# Minibinder design against a DUF4369 domain-containing protein

The target is a DUF4369 domain-containing protein from Bacteroidaceae.

Target sequence: MLKRIFFLFFSVAVLYSCGPSATSGGCTLKGHISLPEYDMAYLCDTGRHPIDSFTIVDGKFEFAVADSVSQPYALLLQLVDREDSLNRMDMPVMVENGEVRIALGEYIRITGTPLNDAVQHFFDGMQACKDRVMAQTDITVDEIRNAFSGFYREQILLNRDNALGSYIYREYFSRLLPSDREAVESQLNQEP

Starting binder: LEELIEEIKKKVGNVRISSSNPPYSRRSMKELILDAYLESLDNVKEIYIYTKGGKLKIVAIKK

All structures and binding outcomes here come from prediction rather than measurement.

## L38Q and K52H

Binder Leu38 packs against target Phe148, and its backbone hydrogen-bonds to Arg175. Binder Lys52 forms salt bridges with target Asp81 and Asp84. With both edits in place, the variant is predicted to roughly match the baseline, meaning the best design so far, which stays unchanged. Gln38 keeps leucine's contacts, and His52 hydrogen-bonds to both aspartates and target Asn87, perhaps compensating for the lost charge.

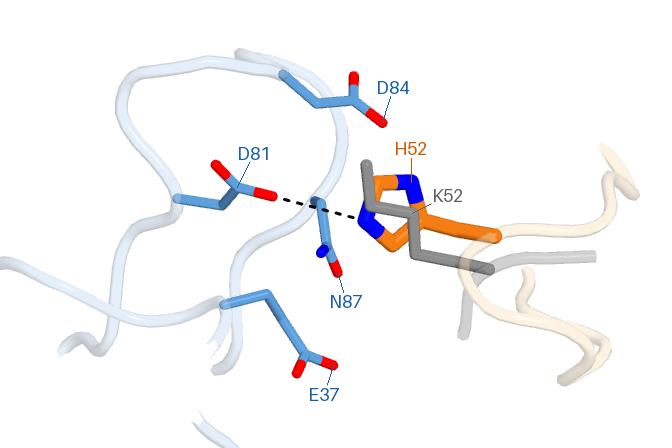
K52H beside target Glu37, Asp81, Asp84 and Asn87, with the old side chain gray, the new one orange and target residues blue. These views use one predicted model apiece and draw its polar contacts as dashes; some don't hold up in repeat predictions, and the text doesn't count them.

## E31P and K57R

Binder Glu31 hydrogen-bonds to target Gln127 and rests on Met134, while binder Lys57 engages target Glu37, Tyr38 and Asn87. Predicted affinity is about the same, so neither edit is kept. Pro31 still touches Met134, and Arg57 retains Glu37 and Tyr38. The lost hydrogen bonds to Gln127 and Asn87 seem dispensable.

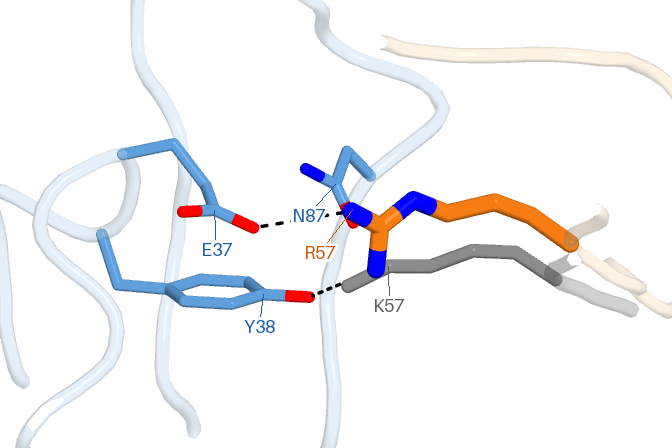
K57R near target Glu37, Tyr38 and Asn87.

## S28A and E39D

On the binder's second helix, Ser28 grazes target Met134 and Glu39 pairs with target Arg175. If both edits are applied, binding is expected to go up, and this variant becomes the baseline. Asp39 keeps the salt bridge, Ala28 makes no lasting contact, and binder Arg27 gains a salt bridge to target Asp131. That pairing or alanine's preference for helices may help, but neither edit is tested alone.

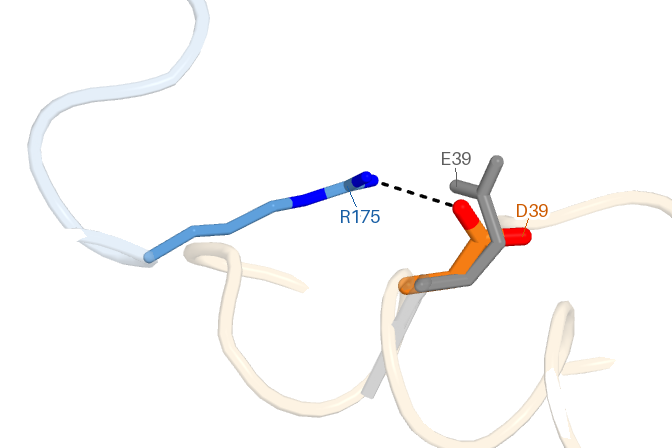
E39D beside target Arg175.

## L38Q and Y48F

Binder Leu38 sits on target Phe148, and Tyr48, on the binder's second strand, lies against target Leu86. With these edits, the variant is predicted to fall far short of the baseline and is dropped. No reliable pose emerges. Since L38Q was tolerated earlier, suspicion falls on the missing tyrosine hydroxyl, although the surrounding sequence also differs.

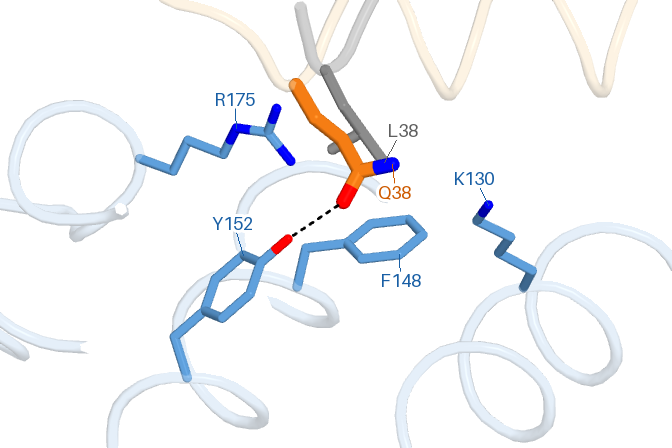
L38Q with target Lys130, Phe148, Tyr152 and Arg175.

## E31Y and Y37I

Binder Glu31 contacts target Gln127, Lys130 and Met134, and binder Tyr37 covers target Val141, Ile144 and Arg145. Predicted affinity is sharply diminished, and the baseline stands. The variant cannot be placed with confidence. Isoleucine may be too short to replace the ring at 37, or a ring at 31 may crowd the interface.

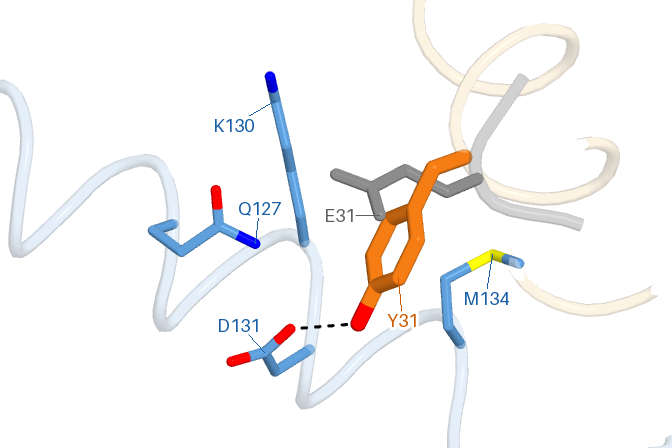
E31Y among target Gln127, Lys130, Asp131 and Met134.

## K30F and K55R

Binder Lys30 lies on target Met134 and hydrogen-bonds to its backbone, while Lys55, on the binder's third strand, only brushes target Leu35 and Glu106. Applying both edits raises predicted binding, and both carry forward. Phe30 packs against Met134, Arg55 forms a salt bridge with target Glu37, and binder Tyr50 gains a hydrogen bond to target Asp84. Aromatic rings pair well with methionine, but the gain could come from either edit.

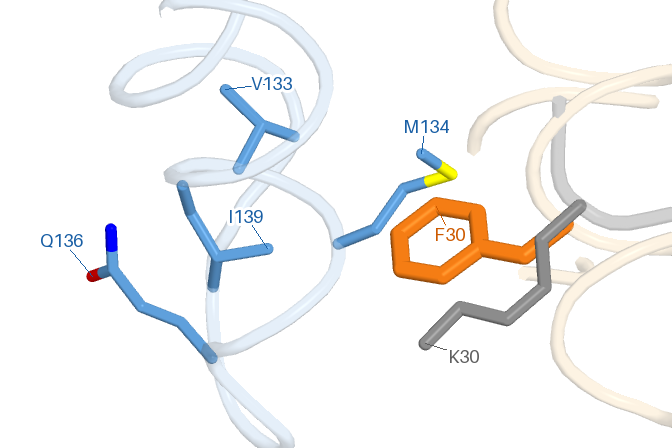
K30F near target Val133, Met134, Gln136 and Ile139.

## L56M and K62R

Binder Leu56 has no lasting target contact. Binder Lys62 pairs with target Glu171, close to the like-charged target Arg48. With these edits, the variant appears to match the baseline in the predictions and is not adopted. Met56 stays off the interface, and Arg62 leans on Arg48 while preserving both the attraction and the repulsion, which probably explains the tie.

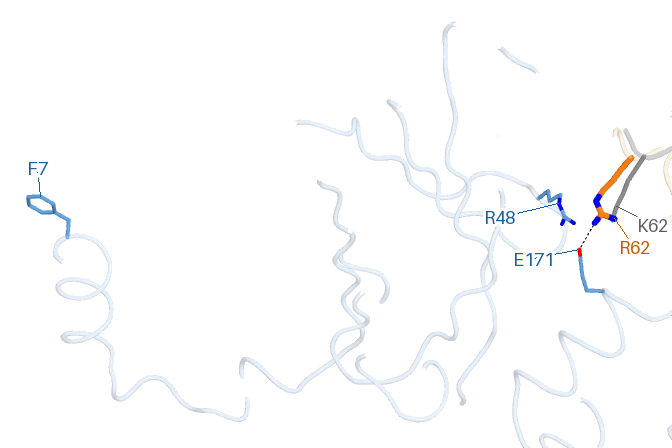
K62R near target Phe7, Arg48 and Glu171.

## E7D and Y50F

Glu7, on the binder's first helix, packs against target Val141. Binder Tyr50 touches target Leu86 and hydrogen-bonds to Asp84 and the Asn87 backbone. Computed affinity is essentially retained, leaving the baseline unchanged. Asp7 scarcely reaches Val141, and Phe50 rests on Asn87 without either hydrogen bond, so this hydroxyl seems optional.

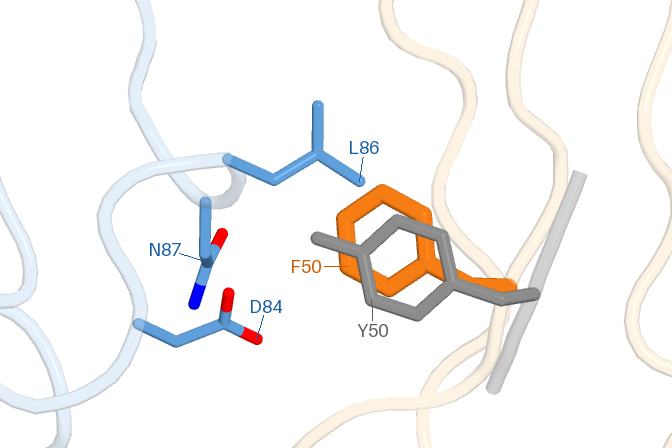
Y50F beside target Asp84, Leu86 and Asn87.

## E7V and R27Y

Binder Glu7 touches target Val141, and binder Arg27 pairs with target Asp131 while lying against Met134. If these edits are applied, binding is expected to drop steeply, so they are discarded. Val7 loses contact, and Tyr27 keeps Met134 but offers Asp131 only a hydrogen bond. As a shorter residue at 7 was tolerated, the lost salt bridge is a plausible cause, though valine also suits helices poorly.

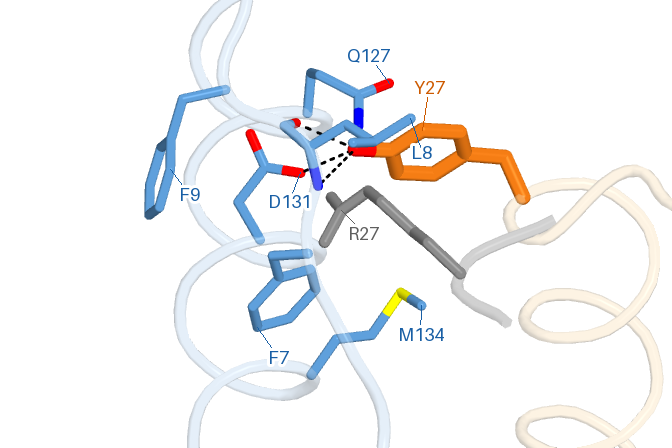
R27Y near target Gln127, Asp131 and Met134, with the old binder overlaid on the new pose.

## L41A and R55P

Binder Leu41 packs against target Arg145 and Arg175, with a backbone hydrogen bond to Ser174. Binder Arg55 pairs with target Glu37. With both replaced, the variant is predicted to underperform the baseline badly and is rejected. The binder shifts, Ala41 hardly reaches Arg145, and Pro55 loses the salt bridge. Alanine probably leaves a gap, while proline may distort the strand.

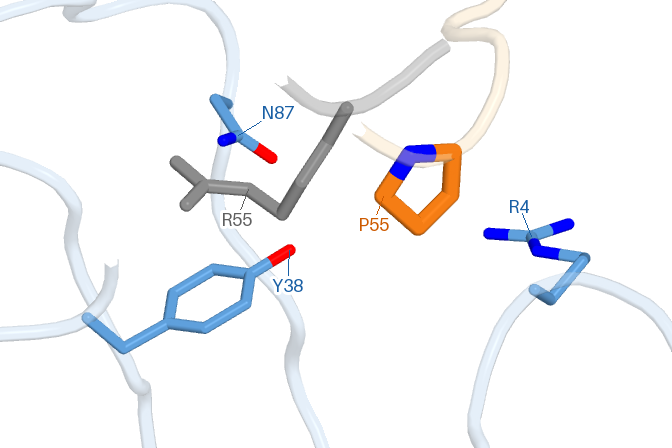
R55P near target Arg4, Tyr38 and Asn87, with the old binder overlaid on the new pose.

## E3D and L41R

Binder Glu3 skims target Thr140 and Val141, and binder Leu41 rests against target Arg145 and Arg175. Predicted affinity is greatly reduced, and neither edit stays. In a shifted pose, Asp3 packs on Val141, while Arg41 pairs with target Asp90 and Glu171 near Arg48. A positive charge likely fits poorly between leucine's two arginine neighbours, and the new salt bridges evidently do not compensate.

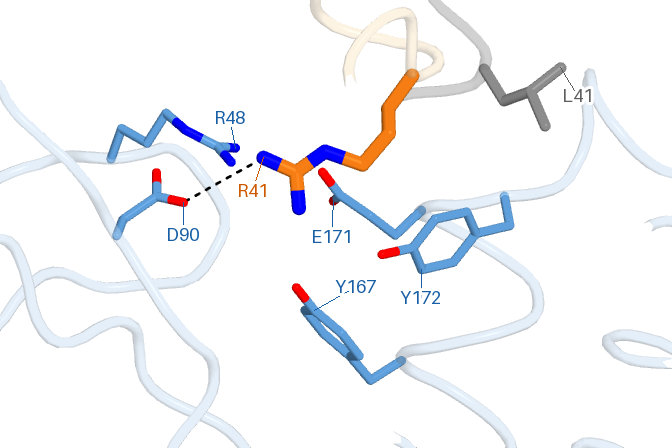
L41R among target Arg48, Asp90, Glu171 and Tyr172, with the old binder overlaid on the new pose.

## L38I and K57G

Binder Leu38 contacts target Phe148 and Arg175, and binder Lys57 hydrogen-bonds to target Tyr38. Applying the pair lowers predicted binding, so the baseline remains. The pose moves, Ile38 touches both partners but loses the backbone hydrogen bond to Arg175, and Gly57 loses contact. Branching next to the backbone may unsettle the helix, or glycine may loosen the strand.

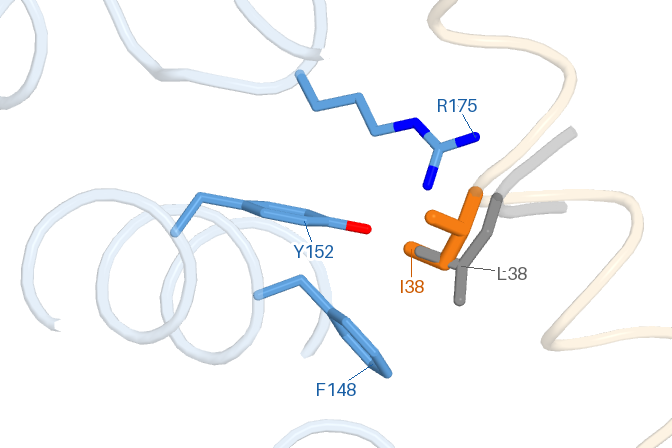
L38I beside target Phe148, Tyr152 and Arg175.

## L38V and A60R

Binder Leu38 again starts against target Phe148 and Arg175, while binder Ala60 has no steady partner. With these edits, the variant appears far weaker than the baseline in the predictions and is set aside. Val38 keeps Phe148, but its backbone bonds to target Tyr152 instead of Arg175. The binder shifts and loses salt bridges to target Lys130 and Asp131. Valine branches as isoleucine does, suggesting a shared problem, though Arg60, which finds no target partner, could disturb the fold.

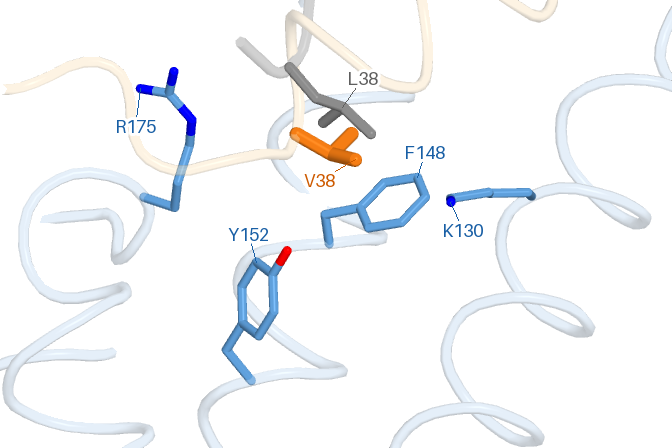
L38V with target Lys130, Phe148, Tyr152 and Arg175.

## L4Y and I61D

Binder Leu4 packs against target Val141 and Ile144, and binder Ile61 lightly touches target Leu86. Computed affinity is heavily diminished, and the edits are dropped. Prediction finds no trustworthy pose. Tyrosine may be too bulky for the nonpolar patch, and aspartate, a poor strand former, may destabilize the sheet.

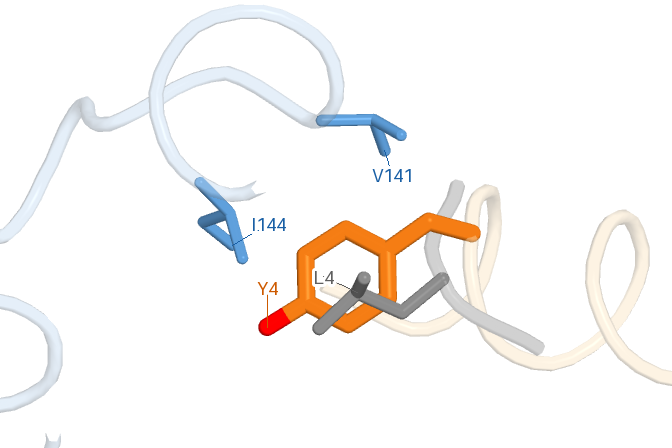
L4Y near target Val141 and Ile144, with the variant overlaid on the earlier design's pose.

## D35W and K62F

Binder Asp35 forms a salt bridge with target Lys130, and binder Lys62 forms one with target Glu171. If both edits are applied, binding is expected to fall sharply, so the baseline is kept. No dependable pose is found. Large neutral rings can make neither salt bridge and may crowd the site, but their effects cannot be separated.

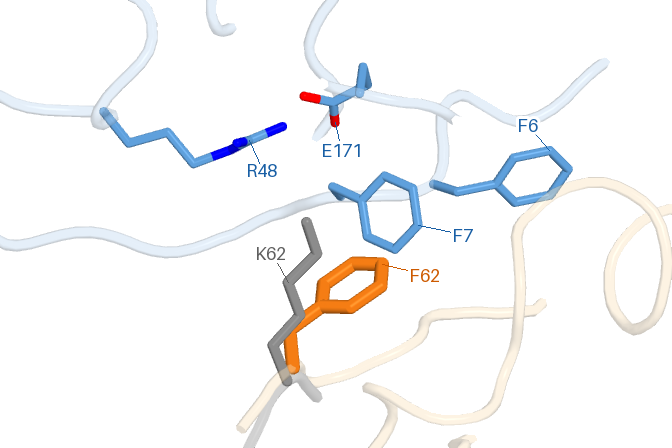
K62F near target Phe6, Phe7, Arg48 and Glu171, with the variant overlaid on the earlier design's pose.

## G13P and S18D

Gly13 and Ser18 lie in binder loop segments with no lasting target contact. With both edits in place, the variant is predicted to outbind the baseline and replaces it. Neither new residue reaches the target, and binder Lys62 loses its salt bridge to target Glu171, so contacts do not explain the gain. Proline may stiffen the loop.

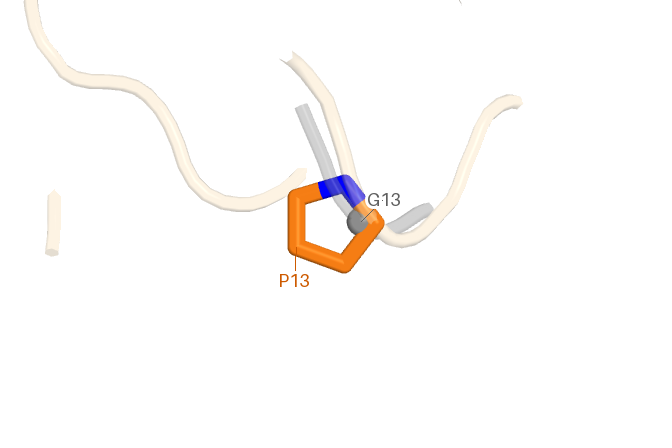
G13P, with no target residue close enough to draw.

## L32A and L56I

Neither Leu32, on the binder's second helix, nor Leu56, on its third strand, touches the target consistently. Predicted affinity holds about level, and the baseline is unchanged. Both replacements stay off the interface. The pose shifts and binder Glu31 regains its hydrogen bond to target Gln127, with no evident benefit.

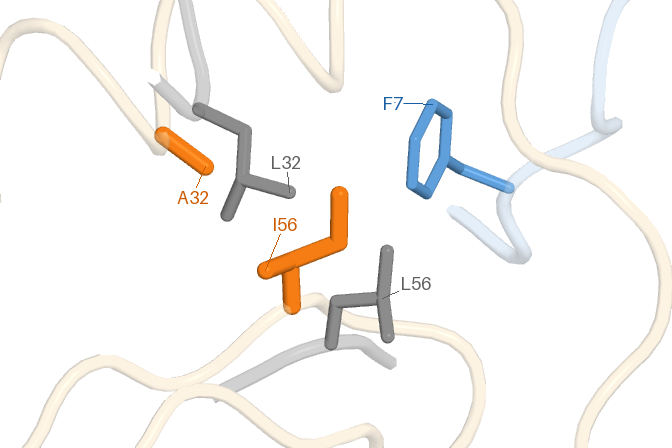
L56I and L32A, with target Phe7.

## S19L and T51P

Binder Ser19, in a loop, and Thr51, on the second strand, also lack steady target contacts. Applying both edits leaves expected binding roughly flat, and neither is kept. Leu19 and Pro51 find no partners, which may be why the interface changes only in details, such as binder Leu34 reaching target Ile144.

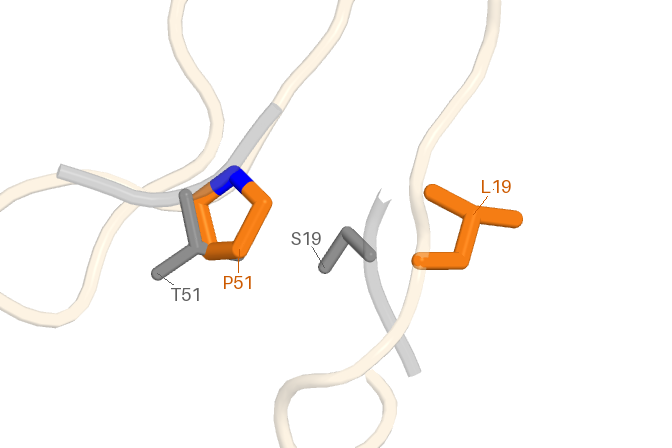
S19L and T51P, with no target residue close enough to draw.

## The best design

The best design carries G13P, S18D, S28A, K30F, E39D and K55R. It is predicted to bind far better than the starting binder, with a confidently modelled interface.

Final binder: LEELIEEIKKKVPNVRIDSSNPPYSRRAMFELILDAYLDSLDNVKEIYIYTKGGRLKIVAIKK

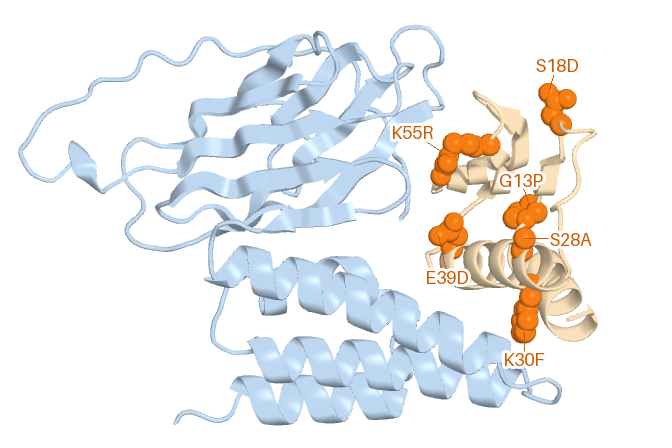
The final complex, with the target pale blue, the binder pale orange and side chains that differ from the start as orange spheres.

## What the target wants

The predictions favor nonpolar side chains against the target's helices: binder Leu4 and Tyr37 on target Val141 and Ile144, Phe30 on Met134, Leu34 and Leu38 on Phe148, and Leu41 along Arg145 and Arg175. Complementary charges surround this patch, with binder Arg27 facing target Asp131, Glu31 and Asp35 facing Lys130, and Asp39 and Asp42 facing Arg175.

On the binder's sheet, they favor Tyr48 and Val59 against target Leu86, with hydrogen-bond donors at 52 for target Asp81 and Asp84 and at 57 for target Tyr38. Binder positions 31, 50 and 52 tolerate some change, and loop edits can help without touching the target.

Because the edits came in pairs, the cautions are tentative. The predictions argue against alanine or arginine at binder position 41, valine or isoleucine at 38, and removing the ring at 37 or the hydroxyl at 48. They also disfavor aromatic replacements at 4, 27, 31, 35 and 62, and Pro55, Gly57, Arg60 or Asp61 in the binder's last strand.